# Nanobody recognition of a BON domain-containing protein

A tryptophan beside a proline, in a loop between a helix and a strand, is the landmark of this site on a BON domain-containing protein from Streptosporangiaceae.

Target sequence: MSHEAPHHVEDHVASHHDAPHYVAARVQRALAEDERTYELGIRVDIRGDQLFLRGQVEGAERRAQVAAVAAENAPWLTVRNEVTVVEVREPGEEETL

Starting nanobody, the first running best: EVQVVESGGGLVQPGGSLRLSCAASGFTISSSIFQIGWYRQAPGNQHERVAIIFLTGIKWYPDSVKGRFTISRDNAKNTGYLQMNSLKSEDTAVYYCATDDLYSPEPDRAYWGQGTQVTVSS

Computed backbone of the complex, before any changes:
């Protein structure tokens, strides 16, 4: 059951003493590198004690994993998951002959 | 229906120990969708996060309790725990167990217990 933070031990784990923009950058890196997400397009913004996640992903499971990875990498912050799930509506529903 | 119930609070002297329990029902605490945290509130103060255990097993504590408090879980009993050692008068508060619903569009504490009182007094 035990699981270490991903592979950034040598870069020093982000802490509540770090400036918000450094914490946001480390969370963005974690989202890109964690196998649960592999997301490069999620924007991370920290305001006060809240961490906002914005962007688009495919599927509700991926949206939930983005929030989980962010929370694990900045556990002193409250994650506000504003990521949206992309749906594509095919033209075929409108008879596009 | 998801529900959490705290227990194990009480009156102790400074330097004493208590173990709080968080019994969960309506969900499995080992699920990848939920995480468990302990919070406390003293009169006149805002809620303070005092421990979180993530589904990966990573734990976090604020400096105010690090080294004295230990969060754990027992998946077989569907129960989380907070071991509180070397208690101080400053630790007097109502303690809450909470879980997050990661699928919620609101990243707030979706399920809170009613709380258990911890009083540290000589």
């Amino acid at each position: 059951m035990s699981h270490e933070a991903p592979h950034h031990v040598e870069d020093h784990v982000a802490s509540h003493h770090d400036a918000p923009h450094y914490v946001a950058a480390r969370v963005q890196r974690a989202l890109a590198e964690d196998e649960r997400t592999y997301e490069l397009g999620i924007r991370v913004d920290i305001r006060g004690d809240q961490l906002f996640l914005r962007g688009q992903v495919e599927g509700a499971e991926r949206r939930a994993q983005v929030a989980a990875v962010a929370a694990e990498n900045a556990p002193w912050l409250t994650v506000r998951n504003e990521v949206t799930v992309v749906e594509v509506r095919e033209p075929g529903e409108e008879e596009t002959l | 229906e998801v529900q959490v119930v705290e227990s194990g609070g009480g009156l102790v002297q400074p330097g004493g120990s208590l173990r709080l329990s968080c019994a969960a029902s309506g969900f499995t605490i080992s699920s990848s969708i939920f995480q468990i945290g302990w919070y406390r509130q003293a009169p006149g103060n805002q809620h303070e996060r005092v421990a979180i255990i993530f589904l990966t097993g990573i734990k976090w504590y604020p400096d105010s309790v690090k080294g004295r408090f230990t969060i754990s879980r027992d998946n077989a009993k569907n129960t989380g725990y907070l071991q509180m050692n070397s208690l101080k008068s400053e630790d007097t508060a109502v303690y809450y167990c909470a879980t997050d619903d990661l699928y919620s569009p609101e990243p707030d504490r979706a399920y809170w217990g009613q709380g258990t009182q911890v009083t540290v007094s000589s």

All structures are predicted, and the binding outcomes are computed from them, not measured. Numbering is sequential along each chain, with no antibody scheme, and every mutation is in the binder.

## Thr56Ser, Ile58Val and Pro107Phe

Together, these mutations leave the ranking about level. In CDR2, Ser56 hydrogen-bonds to target Glu72, where threonine packed, while Val58 loses a faint contact with it. In CDR3, Phe107 exchanges target Arg80 for the nonpolar Ala67, Ala71 and Val79.

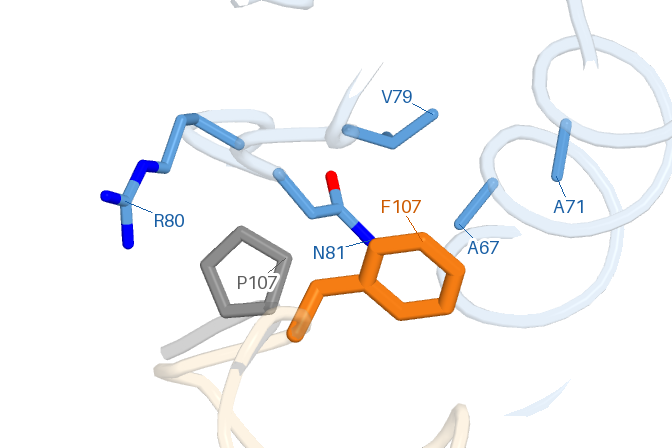
Pro107Phe, with the old side chain gray, the new one orange, and target residues including Ala67, Val79 and Arg80 blue. These views use one predicted model apiece and draw its polar contacts as dashes; the text goes by what most predictions agree on, which may be fewer bonds.

## Phe54Tyr and Pro107Lys

This pair ranks far worse. Phe54 in CDR2 had rested against target Ala71, Glu72 and Pro75, and Pro107 against Arg80. The binder can no longer be placed reliably, so repulsion between lysine and arginine is only a possibility.

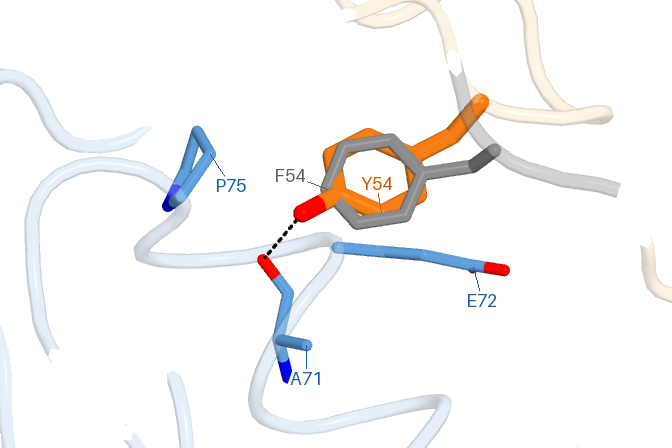
Phe54Tyr beside target Ala71, Glu72 and Pro75.

## Phe54Tyr, Trp60Ser and Leu102Phe

The predicted effect is strongly negative, and the binding geometry is uncertain. Serine removes the CDR2 ring that covered target Pro75 and Trp76, while Phe102 enlarges a CDR3 residue that grazed the helix. Any of the three mutations could be responsible.

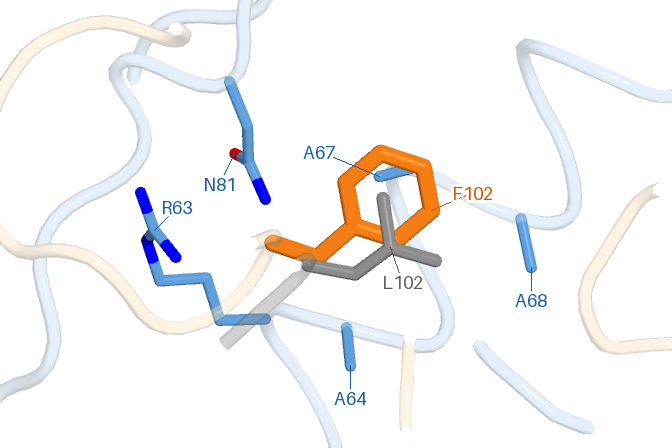
Leu102Phe near target Ala64, Ala67 and Ala68.

## Pro107Leu

Pro107Leu alone is about neutral. The binder repositions, and leucine meets target Asn81 and Glu82 instead of Arg80, apparently an even trade.

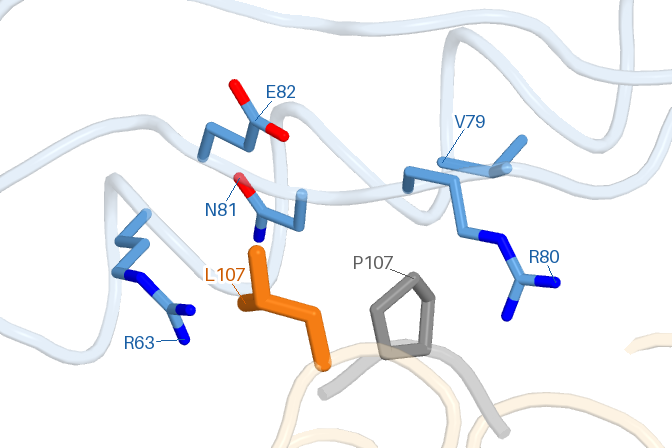
Pro107Leu with target Arg80, Asn81 and Glu82.

## Thr56Leu

With Thr56Leu, the design ranks worse. A larger, wholly nonpolar side chain may suit target Glu72 less than threonine does, though there is no dependable complex to show it.

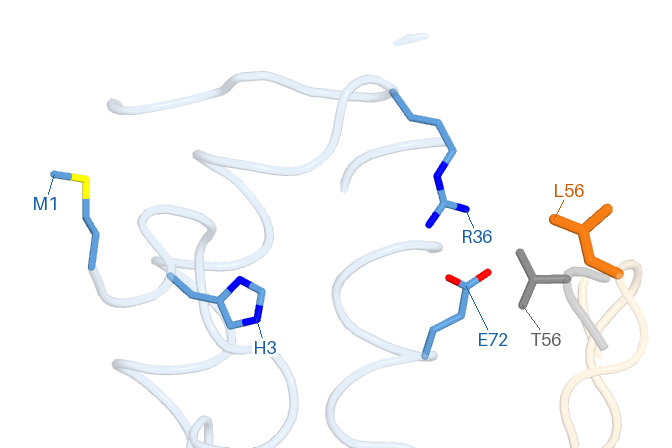
Thr56Leu with target Arg36 and Glu72.

## Phe54Pro, Tyr103Phe and Ser104Gln

These mutations have a large negative predicted effect. Proline removes the aromatic ring beside target Pro75 and constrains the backbone. In CDR3, Phe103 lacks tyrosine's hydroxyl, the likely hydrogen-bond donor to target Glu61, and Gln104 lengthens a residue near Arg63. The placement is too uncertain to separate these effects.

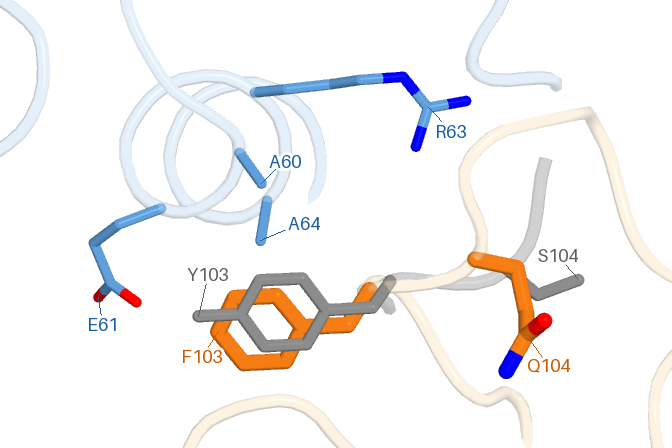
Tyr103Phe and Ser104Gln near target Glu61 and Arg63.

## Thr56Met and Pro107Tyr

The design ranks worse. Both mutations add bulk where compact residues met target Glu72 and Arg80, but without a trustworthy arrangement, crowding remains a guess.

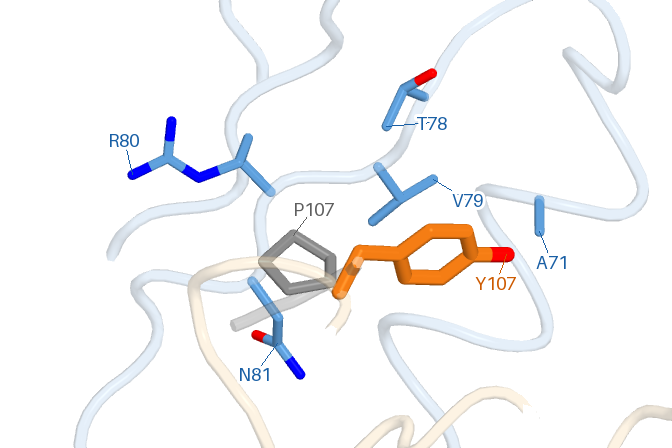
Pro107Tyr beside target Val79, Arg80 and Asn81.

## Phe54Gln

Phe54Gln makes little predicted difference, so the start remains the running best. Glutamine gives up target Glu72 and Pro75 but stays against Ala71 and hydrogen-bonds to its backbone. In the binder's framework, Arg49 loses bonds to the target loop's backbone but leans on Trp76, and Asp63 bonds to target His17. Gains and losses may cancel.

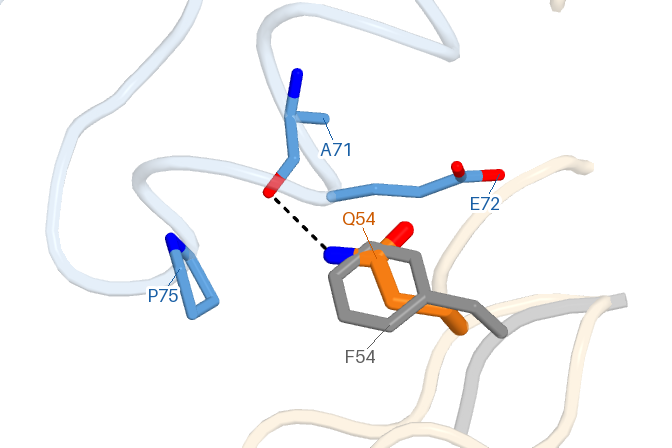
Phe54Gln with target Ala71, Glu72 and Pro75.

## Phe54Leu, Leu102Ile and Tyr103Asn

This design ranks better and becomes the running best. The binder settles differently, with Leu54 keeping target Ala71 and Glu72 but releasing Pro75. Ile102 sits against target Ala67, which leucine only brushed. Asn103 trades target Ala60 and Glu61 for hydrogen bonds to Arg63 and Asn81. Binder Arg49 loses some loop bonds and forms a salt bridge with target Asp49. Aliphatic side chains plausibly suit the alanine-rich helix, but no single mutation can be credited.

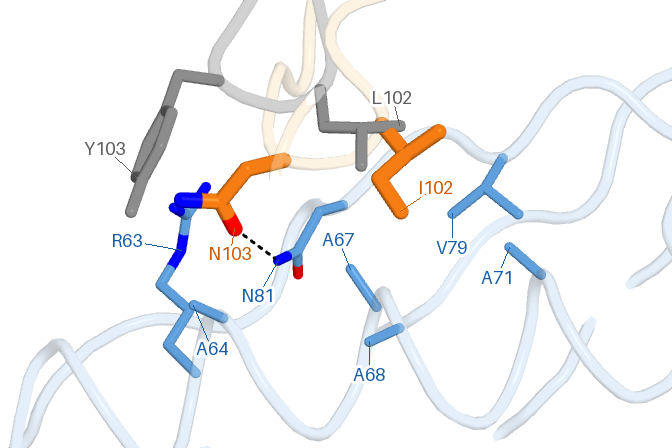
Tyr103Asn and Leu102Ile near target Arg63, Ala67 and Asn81, with the old binder superimposed on the new pose.

## Leu54Asn, Glu106Asp and Asp108Arg

Here the predicted effect is negative. Asn54 bonds to the backbone of target Ala71 and leaves Glu72, while CDR3 residues 106 to 108 all lose touch with target Arg80. Glutamine made similar contacts at 54 without penalty, which suggests the CDR3 mutations contribute.

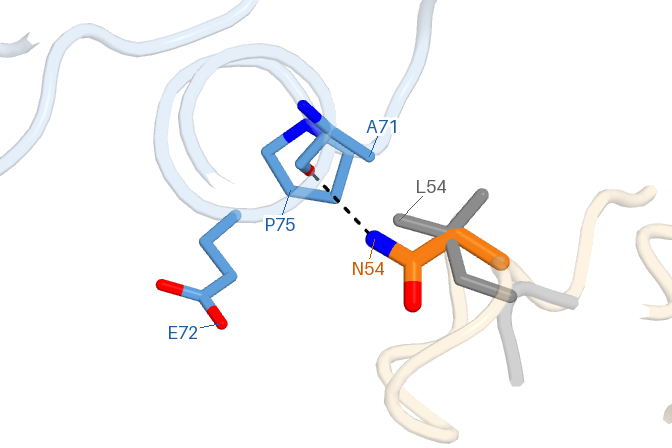
Leu54Asn by target Ala71 and Glu72, with the old binder overlaid.

## Asn103Tyr

Restoring tyrosine has a positive predicted effect and is carried forward. Residue 103 keeps target Ala64 but loses its hydrogen bonds to Arg63 and Asn81. As the binder moves, its Phe34 reaches target Ala71, its Ser104 backbone bonds to Arg63, and its Asp108 meets Arg80. The benefit may therefore lie in how the whole nanobody sits.

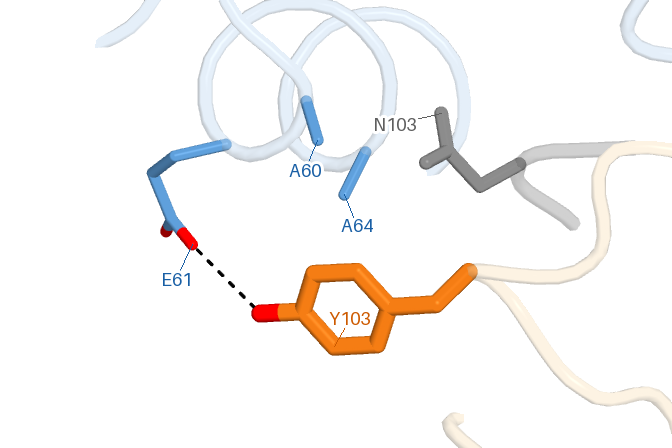
Asn103Tyr by target Ala60, Glu61 and Ala64, with the old binder overlaid.

## Thr56Ser and Pro107Leu

The pair ranks worse than the running best. Residue 56 still skims target Glu72 and residue 107 still lies against Asn81, so the contacts offer no explanation.

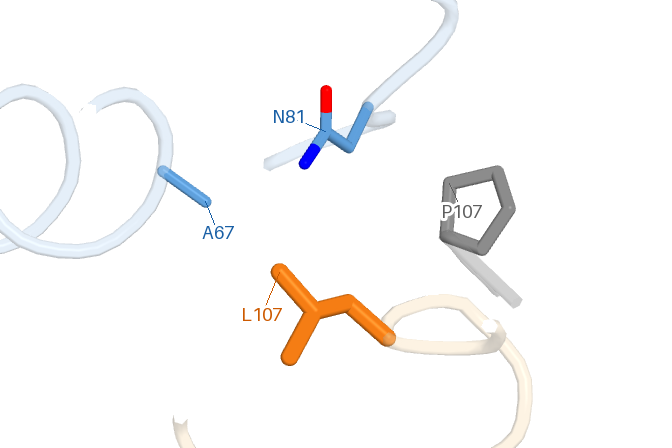
Pro107Leu by target Ala67 and Asn81, with the old binder overlaid.

## Pro107Leu, with Leu54 and Ile102 in place

On its own in this background, Pro107Leu has a negative predicted effect. Leucine touches target Asn81 just as proline does. It may sacrifice loop rigidity without finding a new partner.

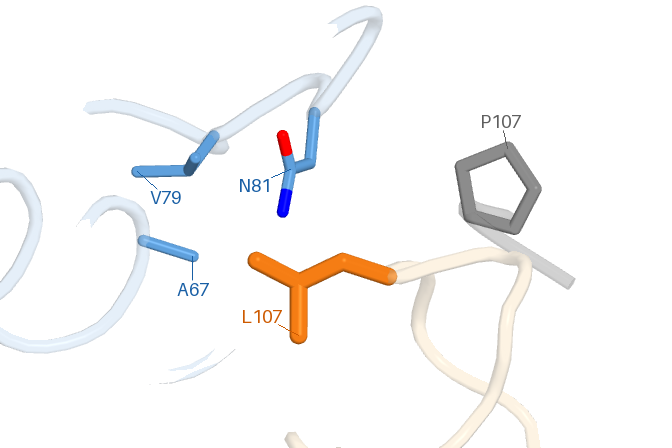
Pro107Leu by target Ala67, Val79 and Asn81, with the old binder overlaid.

## Leu54Phe and Pro105Ala

This combination ranks far worse. Phe54 and binder Arg49 regain target Pro75, and Ala105 in CDR3 makes only glancing contacts. However, the salt bridge to target Asp49 disappears, binder Ile58 leaves Glu72, and binder Trp60 loses a hydrogen bond to target His16. Either the larger ring or a more flexible CDR3 could underlie these losses.

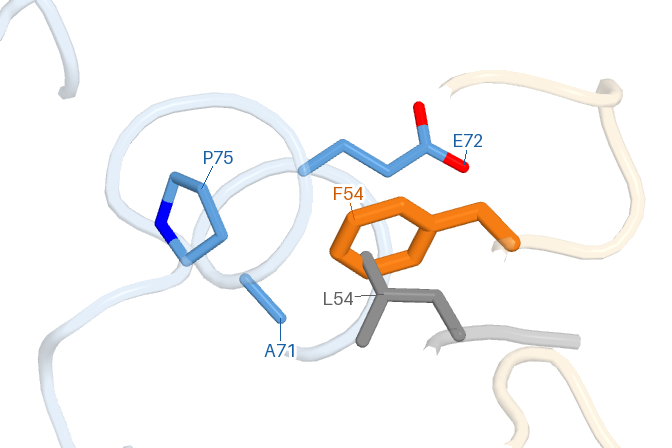
Leu54Phe beside target Ala71, Glu72 and Pro75.

## Thr56Trp and Pro107Ser

A strongly negative predicted effect follows, with no reliable docking. Tryptophan may be too large beside target Glu72, in keeping with the leucine and methionine designs, but the proline against target Asn81 is also gone.

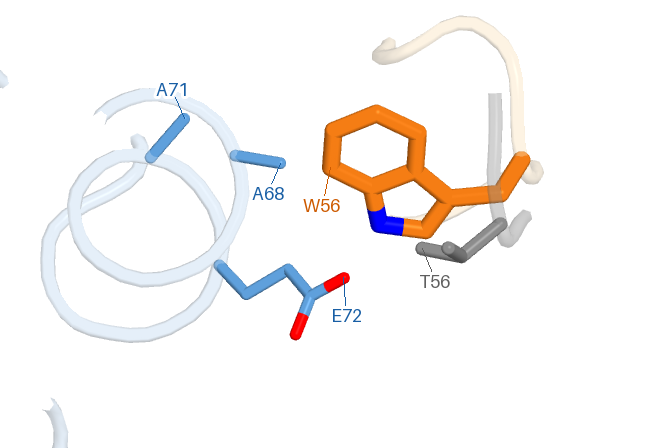
Thr56Trp near target Ala68, Ala71 and Glu72.

## Gln35Ser and Pro107Leu

The design ranks better, and both mutations are kept. Residue 107 moves from target Asn81 onto Ala67 and Val79, a nonpolar patch suited to leucine, and forms a main-chain hydrogen bond with Val79. Binder Arg49 gives up its salt bridge and its packing against target Trp76, but bonds to the backbone of Pro75.

Residue 35, in CDR1, has no lasting contact with the target before or after. Since Pro107Leu alone ranks worse in this background, Gln35Ser makes the difference, perhaps by leaving room for CDR3 to settle. Serine is untested without the leucine.

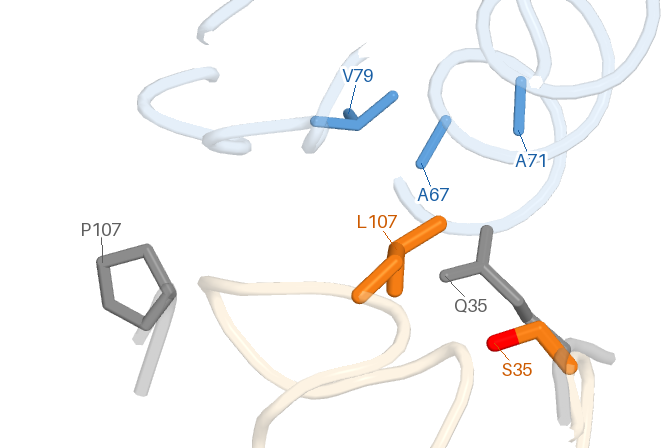
Pro107Leu and Gln35Ser with target Ala67, Ala71 and Val79, with the old binder overlaid.

## Gln35Ser, Phe54Leu, Leu102Ile and Pro107Leu together

The best design overall carries these four mutations and ranks far better than the start. Its interface is predicted with moderate confidence.

Final sequence: EVQVVESGGGLVQPGGSLRLSCAASGFTISSSIFSIGWYRQAPGNQHERVAIILLTGIKWYPDSVKGRFTISRDNAKNTGYLQMNSLKSEDTAVYYCATDDIYSPELDRAYWGQGTQVTVSS

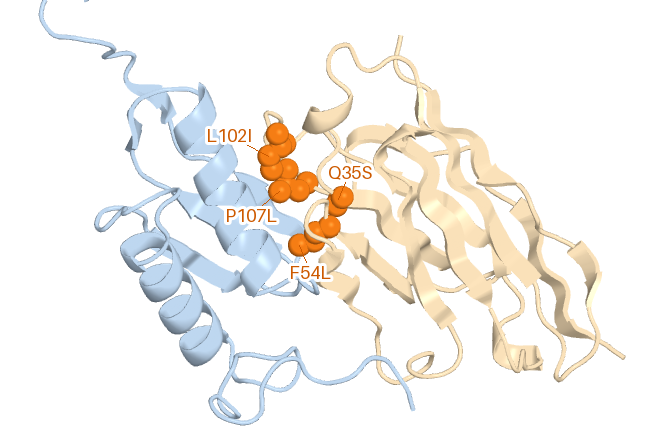
The whole final complex, with the target pale blue, the binder pale orange and side chains that differ from the start as orange spheres.

## What this target wants from a binder

Along the target helix, the predictions favor nonpolar cover: binder Phe34 over Ala68 and Ala71, Leu54 over Ala71 and Glu72, and Ile102 over Ala68. The last two enter together, so their separate worth is unknown, and glutamine is tolerated at 54 in the starting design. At 103, tyrosine is preferred to asparagine, and in the final model it lies on target Ala64 and bonds to Glu61.

At the target loop, the best model places binder Trp60 against Pro75 and Trp76, with binder Arg49 donating hydrogen bonds to the backbone, though neither is varied alone. At the strand, it pairs the CDR3 backbone with target Val79 and Asn81, and leucine at 107 is favored only alongside Ser35.

The predictions disfavor bulk at binder position 56. Designs with tyrosine or proline at 54, serine at 60, or Leu54Phe with Pro105Ala also rank poorly, although that evidence comes entirely from combined mutations.